Target, the ribonuclease VapC from Micrococcales: MDYPVILLDTNVLIAPPAVWPAGAVLGSSIISLAELQHGIRSSASEEIRRNRVHRLAVWRELMDWILFDEHAAESYGELAARVKRLRPQHARSKDIMIAAQAHSLGIPLMTRNARDFEWVEDVVEILEAGD

Starting nanobody, numbered sequentially rather than by an antibody scheme: DVQLVESGGGLVHPGGSLRLSCAASGRTSSVHTMGWFRQAPGKDREFVAAILWQLGKTYYADSVQGRFTISRDNDKNSVYLQMNSLKPEDTAVYYCAARRQLSFSSRPEDVDYWGRGTQVTVSS

The predicted pose of the binder on its target:
């Protein structure tokens, strides 16, 4: 029996769904860790900062952060060139990097905004997070 | 384009320990899951242990849970199987296995690359 790994987009880490796909193993990106750390330091209030620190601590107990390795870099080159050709205004560099990780690993990417990844849905399985 | 070479097999008395090693070479950046299967004489190849490379998550067959430990060494592109409290029923050829997918599967048909195997014999 396969137990698939699902790569989580940053917006899923910020707002996790109540229900996860059965049997799924959750993975998260080092790029998302960078975004969460930035969010902590950019918090509008101490109350928000403490909540974000607590939430990140919970995630750190549950999973390792997938590094952006040479294989992901090869996928990034392919996907970034595709974005430049097809959808130059649609995807940010961080989205392309996370998609490249999913592509290089052959795993689906879960996000709260599937439109951000329309440009790769033929080569990366995109799962939309529920509520 | 990926070669797997096992070592560390041998003869050991019941209750003893062995450590198997598997070194991967070639296009190892495409390997995302590594593990071990074993085959006793006259039996099918059966799952022993696996590790999801990028996550470090491990899986074990029920028959070895608590006795065997799989681990990895990123610098050497190697996985290890520490086998403790060995029993005669652990006697088998142990095969290193690798998959291009980052997912767990206990089925031999889902393996992309196999090693040549190393004999482990647990006998009085």
């Amino acid at each position: 029996m396969d137990y698939p790994v699902i790569l989580l987009d940053t917006n899923v880490l910020i707002a996790p769904p109540a229900v996860w796909p059965a049997g799924a193993v959750l993975g998260s990106s080092i790029i998302s860790l960078a975004e969460l750390q930035h969010g902590i330091r950019s918090s509008a209030s101490e109350e928000i900062r403490r909540n974000r620190v607590h939430r990140l601590a919970v995630w750190r107990e549950l999973m390792d952060w997938i590094l952006f390795d040479e294989h992901a870099a090869e996928s990034y080159g392919e996907l970034a060139a595709r974005v430049k050709r097809l959808r130059p205004q649609h995807a940010r560099s961080k989205d392309i990097m996370i998609a490249a990780q999913a592509h290089s690993l052959g795993i689906p990417l879960m996000t709260r905004n599937a439109r951000d990844f329309e440009w790769v849905e033929d080569v990366v399985e995109i799962l939309e997070a529920g509520d | 384009d990926v070669q797997l070479v096992e070592s560390g097999g041998g003869l050991v008395h019941p209750g003893g320990s062995l450590r198997l090693s598997c070194a991967a070479s070639g296009r190892t950046s495409s390997v995302h899951t590594m593990g071990w299967f074993r085959q006793a004489p006259g039996k099918d190849r059966e799952f022993v242990a696996a590790i999801l490379w990028q996550l470090g998550k491990t899986y074990y067959a029920d028959s070895v849970q608590g006795r065997f430990t799989i681990s990895r060494d990123n610098d050497k592109n190697s996985v290890y199987l520490q086998m403790n409290s060995l029993k005669p029923e652990d006697t088998a050829v142990y095969y290193c296995a690798a998959r291009r997918q980052l997912s767990f599967s206990s089925r031999p048909e889902d393996v992309d690359y196999w090693g040549r195997g190393t004999q482990v014999t647990v006998s009085s």

The site spans the target's N-terminal M1, D2 and Y3, the nonpolar V5, V25, I66, L105 and I107, and neighbors including H71, E74, S104 and G106. All structures and outcomes here are a model's predictions, unverified by experiment. Each step makes substitutions in the parent sequence, the best design so far.

## Step 1

What do Y59F and L102P do? The binder's Y59 grazes target Y3 and V25, while its L102, in CDR3, rests against target V5, L105 and I107.

The pair is predicted to weaken binding. No reliable pose emerges, but proline may cover that nonpolar patch poorly and constrain the loop.

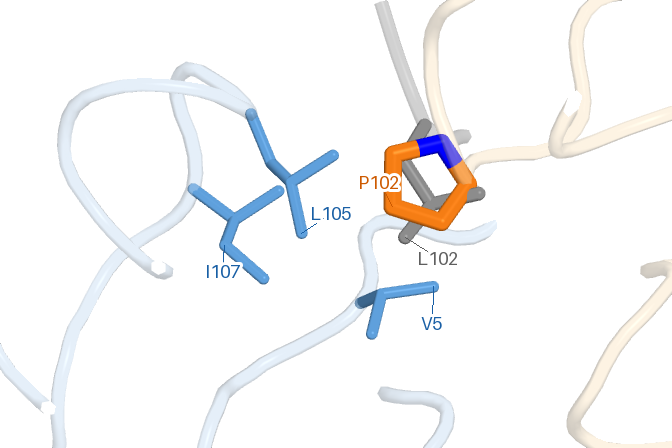
L102P beside target V5, L105 and I107, with the old side chain gray, the new one orange and the target blue. Each close-up shows one of several predicted models, with close polar atoms joined by dashes; the description keeps to bonds found in a majority of the models.

## Step 2

How about R100Y, L102I and S105P? In the binder, R100 has no steady partner, L102 covers the nonpolar patch, and S105 brushes target M1 and D2.

This variant is less likely to bind, by the model, and its placement is uncertain. Isoleucine keeps leucine's greasiness, so its shape, or either other substitution, could be responsible.

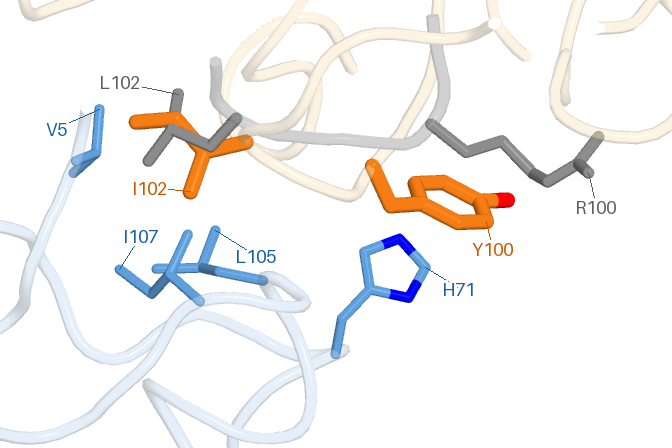
L102I and R100Y with target V5, H71, L105 and I107.

## Step 3

What follows from S30Y, Y59R and L102D? Binder S30 lightly touches target H71, Y59 skims target Y3 and V25, and L102 lies on the patch.

Affinity is expected to fall sharply. There is no trustworthy pose, though placing aspartate's charge among nonpolar side chains is a plausible cost.

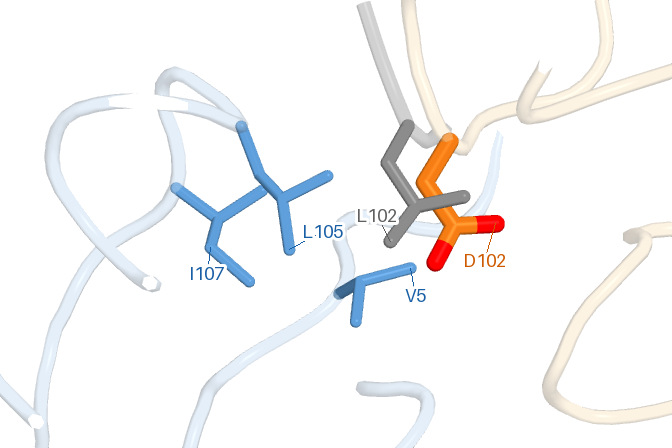
L102D with target V5, L105 and I107.

## Step 4

What happens with R99Q and S103R in CDR3? R99 grazes target D2, and S103 grazes target D2, Y3 and P4.

The result is inferior by the score, with no settled pose. Such faint original contacts do not explain why.

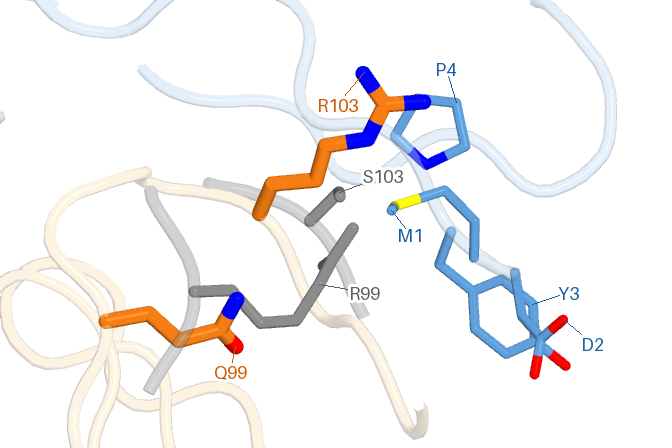
S103R and R99Q with target M1, D2, Y3 and P4.

## Step 5

How does CDR2 respond to L55V and K57M? L55 sits against target V5 and I66, and K57 against target V25.

Binding is predicted to weaken greatly. The model cannot place this variant confidently; valine may be too short to reach leucine's partners, or lysine's charged tip may matter.

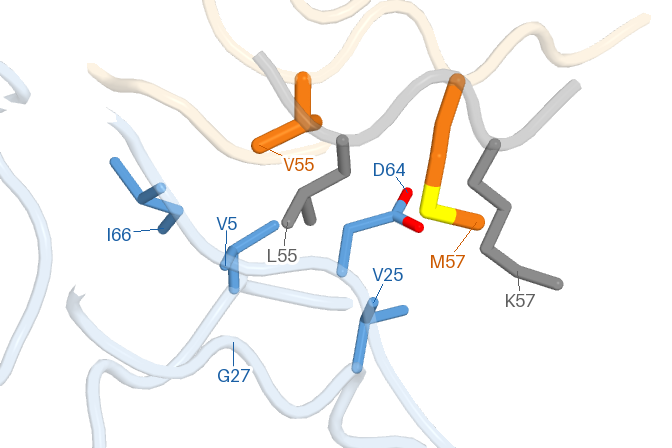
L55V and K57M with target V5, V25, D64 and I66.

## Step 6

What comes of S29I, R107K and D110S? The binder's S29 makes a backbone hydrogen bond with target H71, its R107 has no steady partner, and its D110 lies near the like-charged target D2.

Together they are expected to reduce affinity, and the pose is uncertain. Any relief of charge repulsion seems insufficient to offset the other changes.

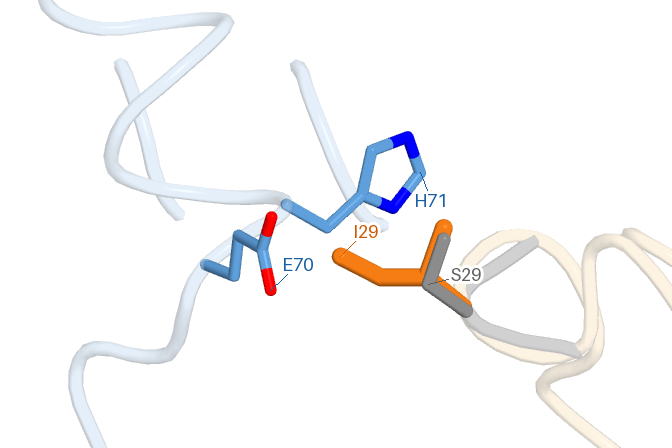
S29I, laid onto the earlier design's pose, with target E70 and H71.

## Step 7

What about Y59L with L102S? Binder Y59 is barely in reach of target Y3 and V25, while L102 contacts target V5, L105 and I107.

The model rates this variant less likely to bind and finds no dependable pose. Small, polar serine would probably leave the patch uncovered.

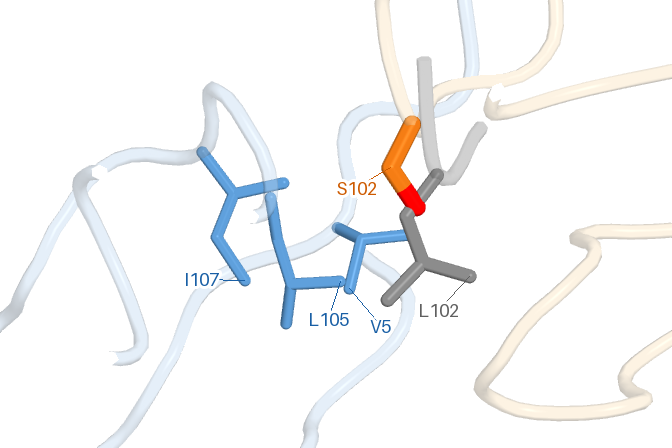
L102S with target V5, L105 and I107.

## Step 8

How do L102M and S103I fare? They replace the binder's leucine on the patch and the serine skimming target D2, Y3 and P4.

The design is inferior by the score, without a clear pose. All five replacements of L102 have now lost ground, suggesting that leucine's shape fits here, although none comes alone.

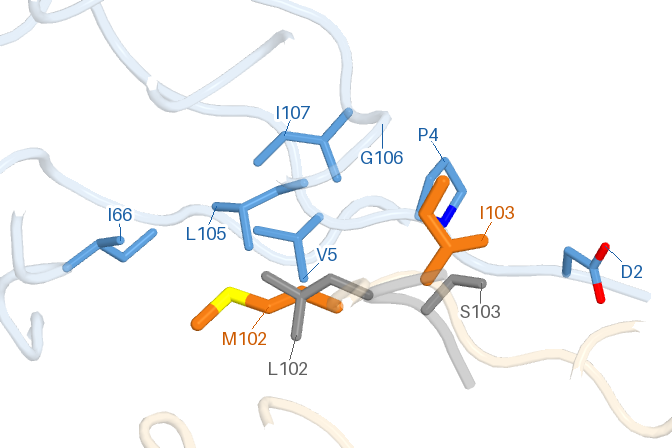
L102M and S103I with target D2, P4, V5, L105 and I107.

## Step 9

What do R100K and Q101R bring to CDR3? Neither original residue has a steady contact with the target.

This pair is predicted to strengthen binding greatly, and becomes the parent sequence. R101 hydrogen-bonds to the backbone of target G106, while K100 just brushes target S104 and L105. In CDR1, R27 gains a salt bridge with target E74, and H32 now hydrogen-bonds to and presses against target H71. Arginine's reach may anchor CDR3 and help seat the whole binder, but the two substitutions cannot be separated.

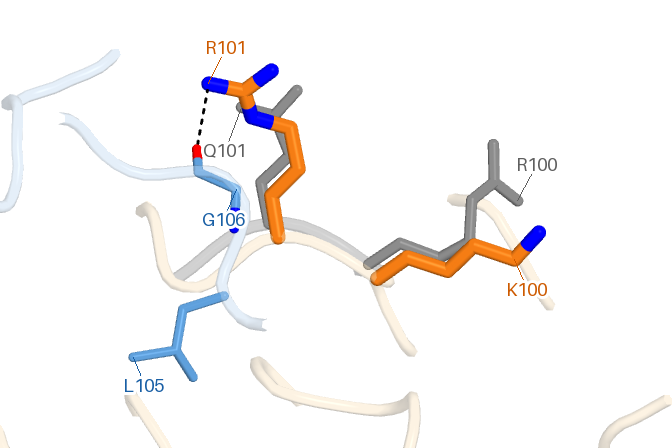
Q101R and R100K with target L105 and G106.

## Step 10

What is the effect of S29T and D110M? In the new parent sequence, S29 only grazes target E70 and H71, and D110 has no steady partner.

The variant is more likely to bind, by the model, and is carried forward. T29 leans on target E70 and makes a backbone hydrogen bond with target H71, while M110 finds no lasting contact. Elsewhere, binder Y59 settles on target Y3, binder S106 hydrogen-bonds to the backbone of target M1, and binder R107 forms a salt bridge with target D2. L102 loses its contact with target V5. Removing a negative charge may ease CDR3's approach to D2.

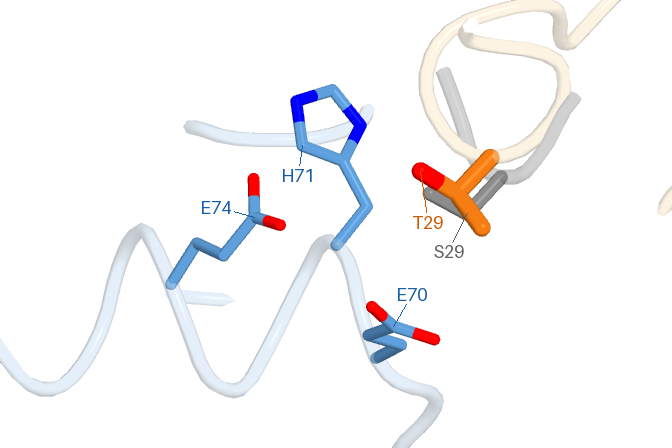
S29T with target E70, H71 and E74.

## Step 11

Where do T29S, F104S and S106T lead? Binder T29 contacts target E70 and H71, F104 lies against target M1 and Y3, and S106 hydrogen-bonds to M1's backbone.

The trio is expected to enhance affinity and becomes the parent sequence. S29 keeps the H71 bond but drops the E70 contact. Binder S104 touches Y3 and pairs with it backbone to backbone, while T106 keeps the M1 bonds and adds contact with Y3. Backbone pairing needs no large ring, and threonine's extra methyl may improve the fit.

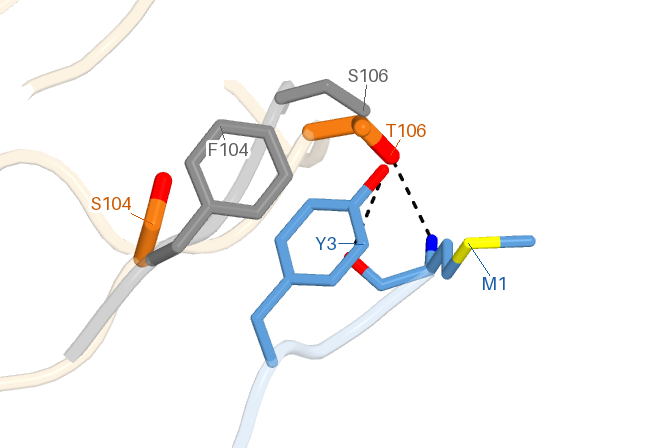
F104S and S106T with target M1 and Y3.

## Step 12

What do H32G and K100R change? Binder H32 hydrogen-bonds to target H71 and the backbone of target S104, and nestles against target H71 and L105. K100 brushes target S104 and L105.

This variant is far inferior by the score, with no reliable pose. Glycine cannot supply histidine's side-chain contacts, a likely cause, though restoring R100 may contribute.

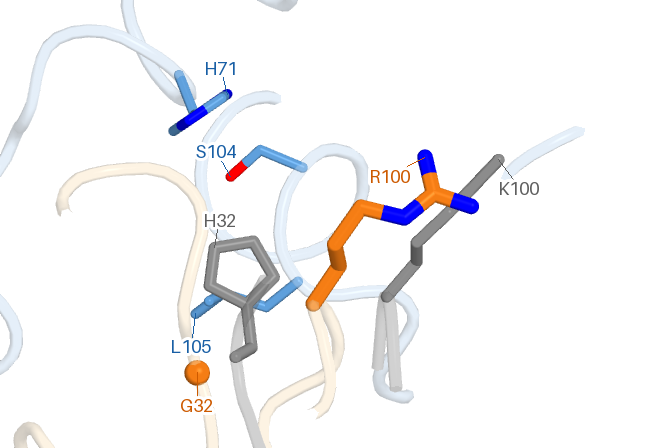
H32G and K100R with target H71, S104 and L105.

## Step 13

And H32F, S104Q and T106S? The binder's H32 bridges target H71, S104 and L105, its S104 pairs with target Y3, and its T106 holds target M1 and Y3.

A large loss of affinity is expected, and the pose is unresolved. Phenylalanine retains a ring but lacks histidine's hydrogen-bonding nitrogens, which may account for part of the loss.

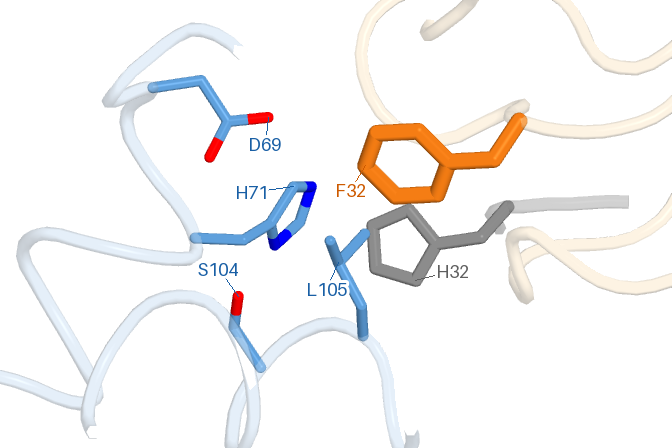
H32F with target D69, H71, S104 and L105.

## Step 14

How do H32L and S104I compare? They replace the binder's histidine beside target H71 and its serine against target Y3.

By the model, the variant is much less likely to bind, and it has no firm pose. All three H32 replacements lack side-chain hydrogen bonding and accompany large losses, though other substitutions always come with them.

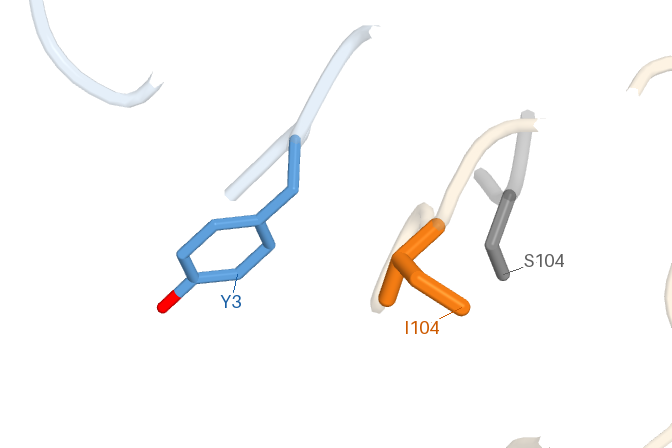
S104I with target Y3.

## Step 15

What results from L52K and Y59F in CDR2? L52 grazes target V5, and Y59 now rests on target Y3.

The pair is predicted to weaken binding severely. With no dependable pose, the cause is unclear: lysine brings charge near a nonpolar residue, and phenylalanine removes tyrosine's hydroxyl.

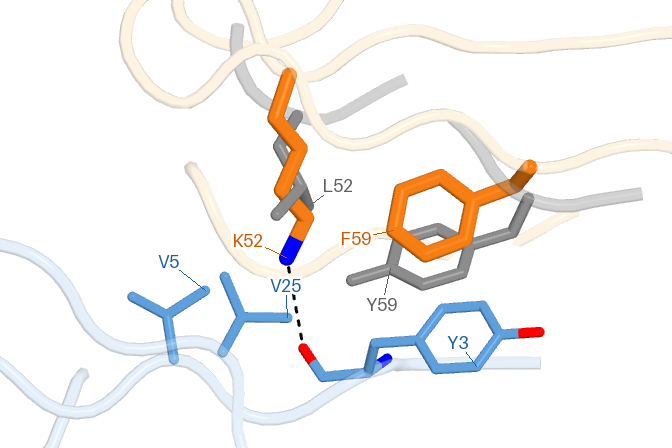
Y59F and L52K with target Y3, V5 and V25.

## Step 16

What happens when R101Q, S104F and T106S restore three starting residues? Binder R101 touches target G106 and bonds to its backbone, S104 pairs with target Y3, and T106 contacts target M1 and Y3.

The variant is inferior by the score. Q101 still touches G106 but loses the hydrogen bond, and binder S106 keeps its M1 bonds but loses Y3. F104 retains the backbone pairing and adds contact with M1, apparently too little to offset those losses.

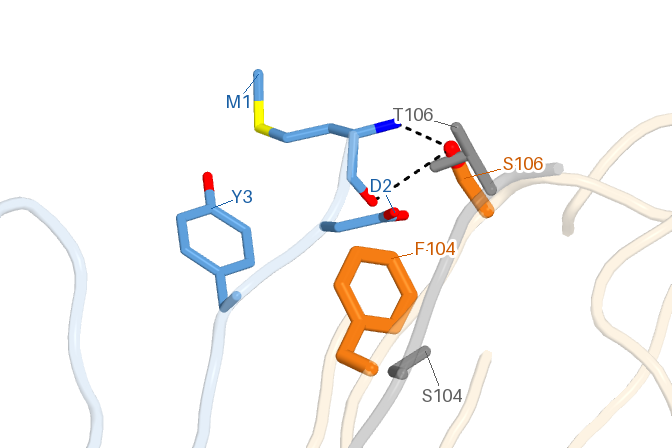
S104F and T106S with target M1, D2 and Y3.

## What the target wants

The best design comes from step 11 and carries R100K, Q101R, F104S, S106T and D110M. It has a confidently modelled interface and is predicted to bind far better than the start.

Its sequence is: DVQLVESGGGLVHPGGSLRLSCAASGRTSSVHTMGWFRQAPGKDREFVAAILWQLGKTYYADSVQGRFTISRDNDKNSVYLQMNSLKPEDTAVYYCAARKRLSSSTRPEMVDYWGRGTQVTVSS

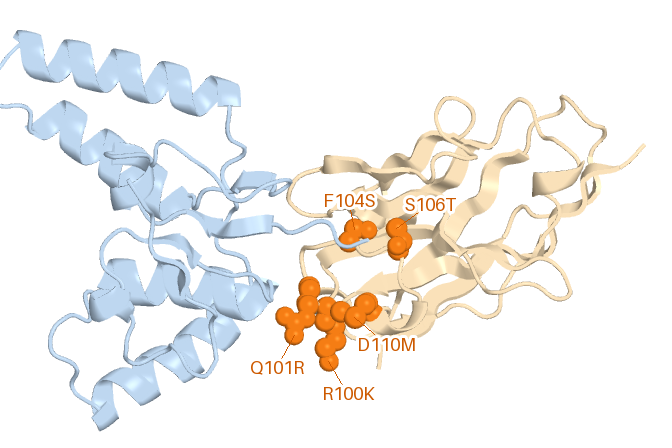
The final complex, with the target pale blue, the binder pale orange and side chains that differ from the start as orange spheres.

The predictions favor a CDR3 that follows the target's N-terminus, with serine at binder position 104 and threonine at 106 pairing with the backbones of target Y3 and M1. Binder S105 and R107 meet the acidic target D2, R101 reaches the backbone of target G106, and leucine at 102 covers target L105 and I107.

In CDR1, they favor histidine at 32 for both packing and hydrogen bonding, S29 and S30 beside target H71, and R27 opposite target E74. In CDR2, Q54 and L55 cover target I66, K57 meets target V25, and Y59 meets target Y3.

The model argues against replacing binder H32 or L102, shortening L55, or adding charge beside the nonpolar patch. Because every step combines substitutions, each of these single-position preferences remains an inference.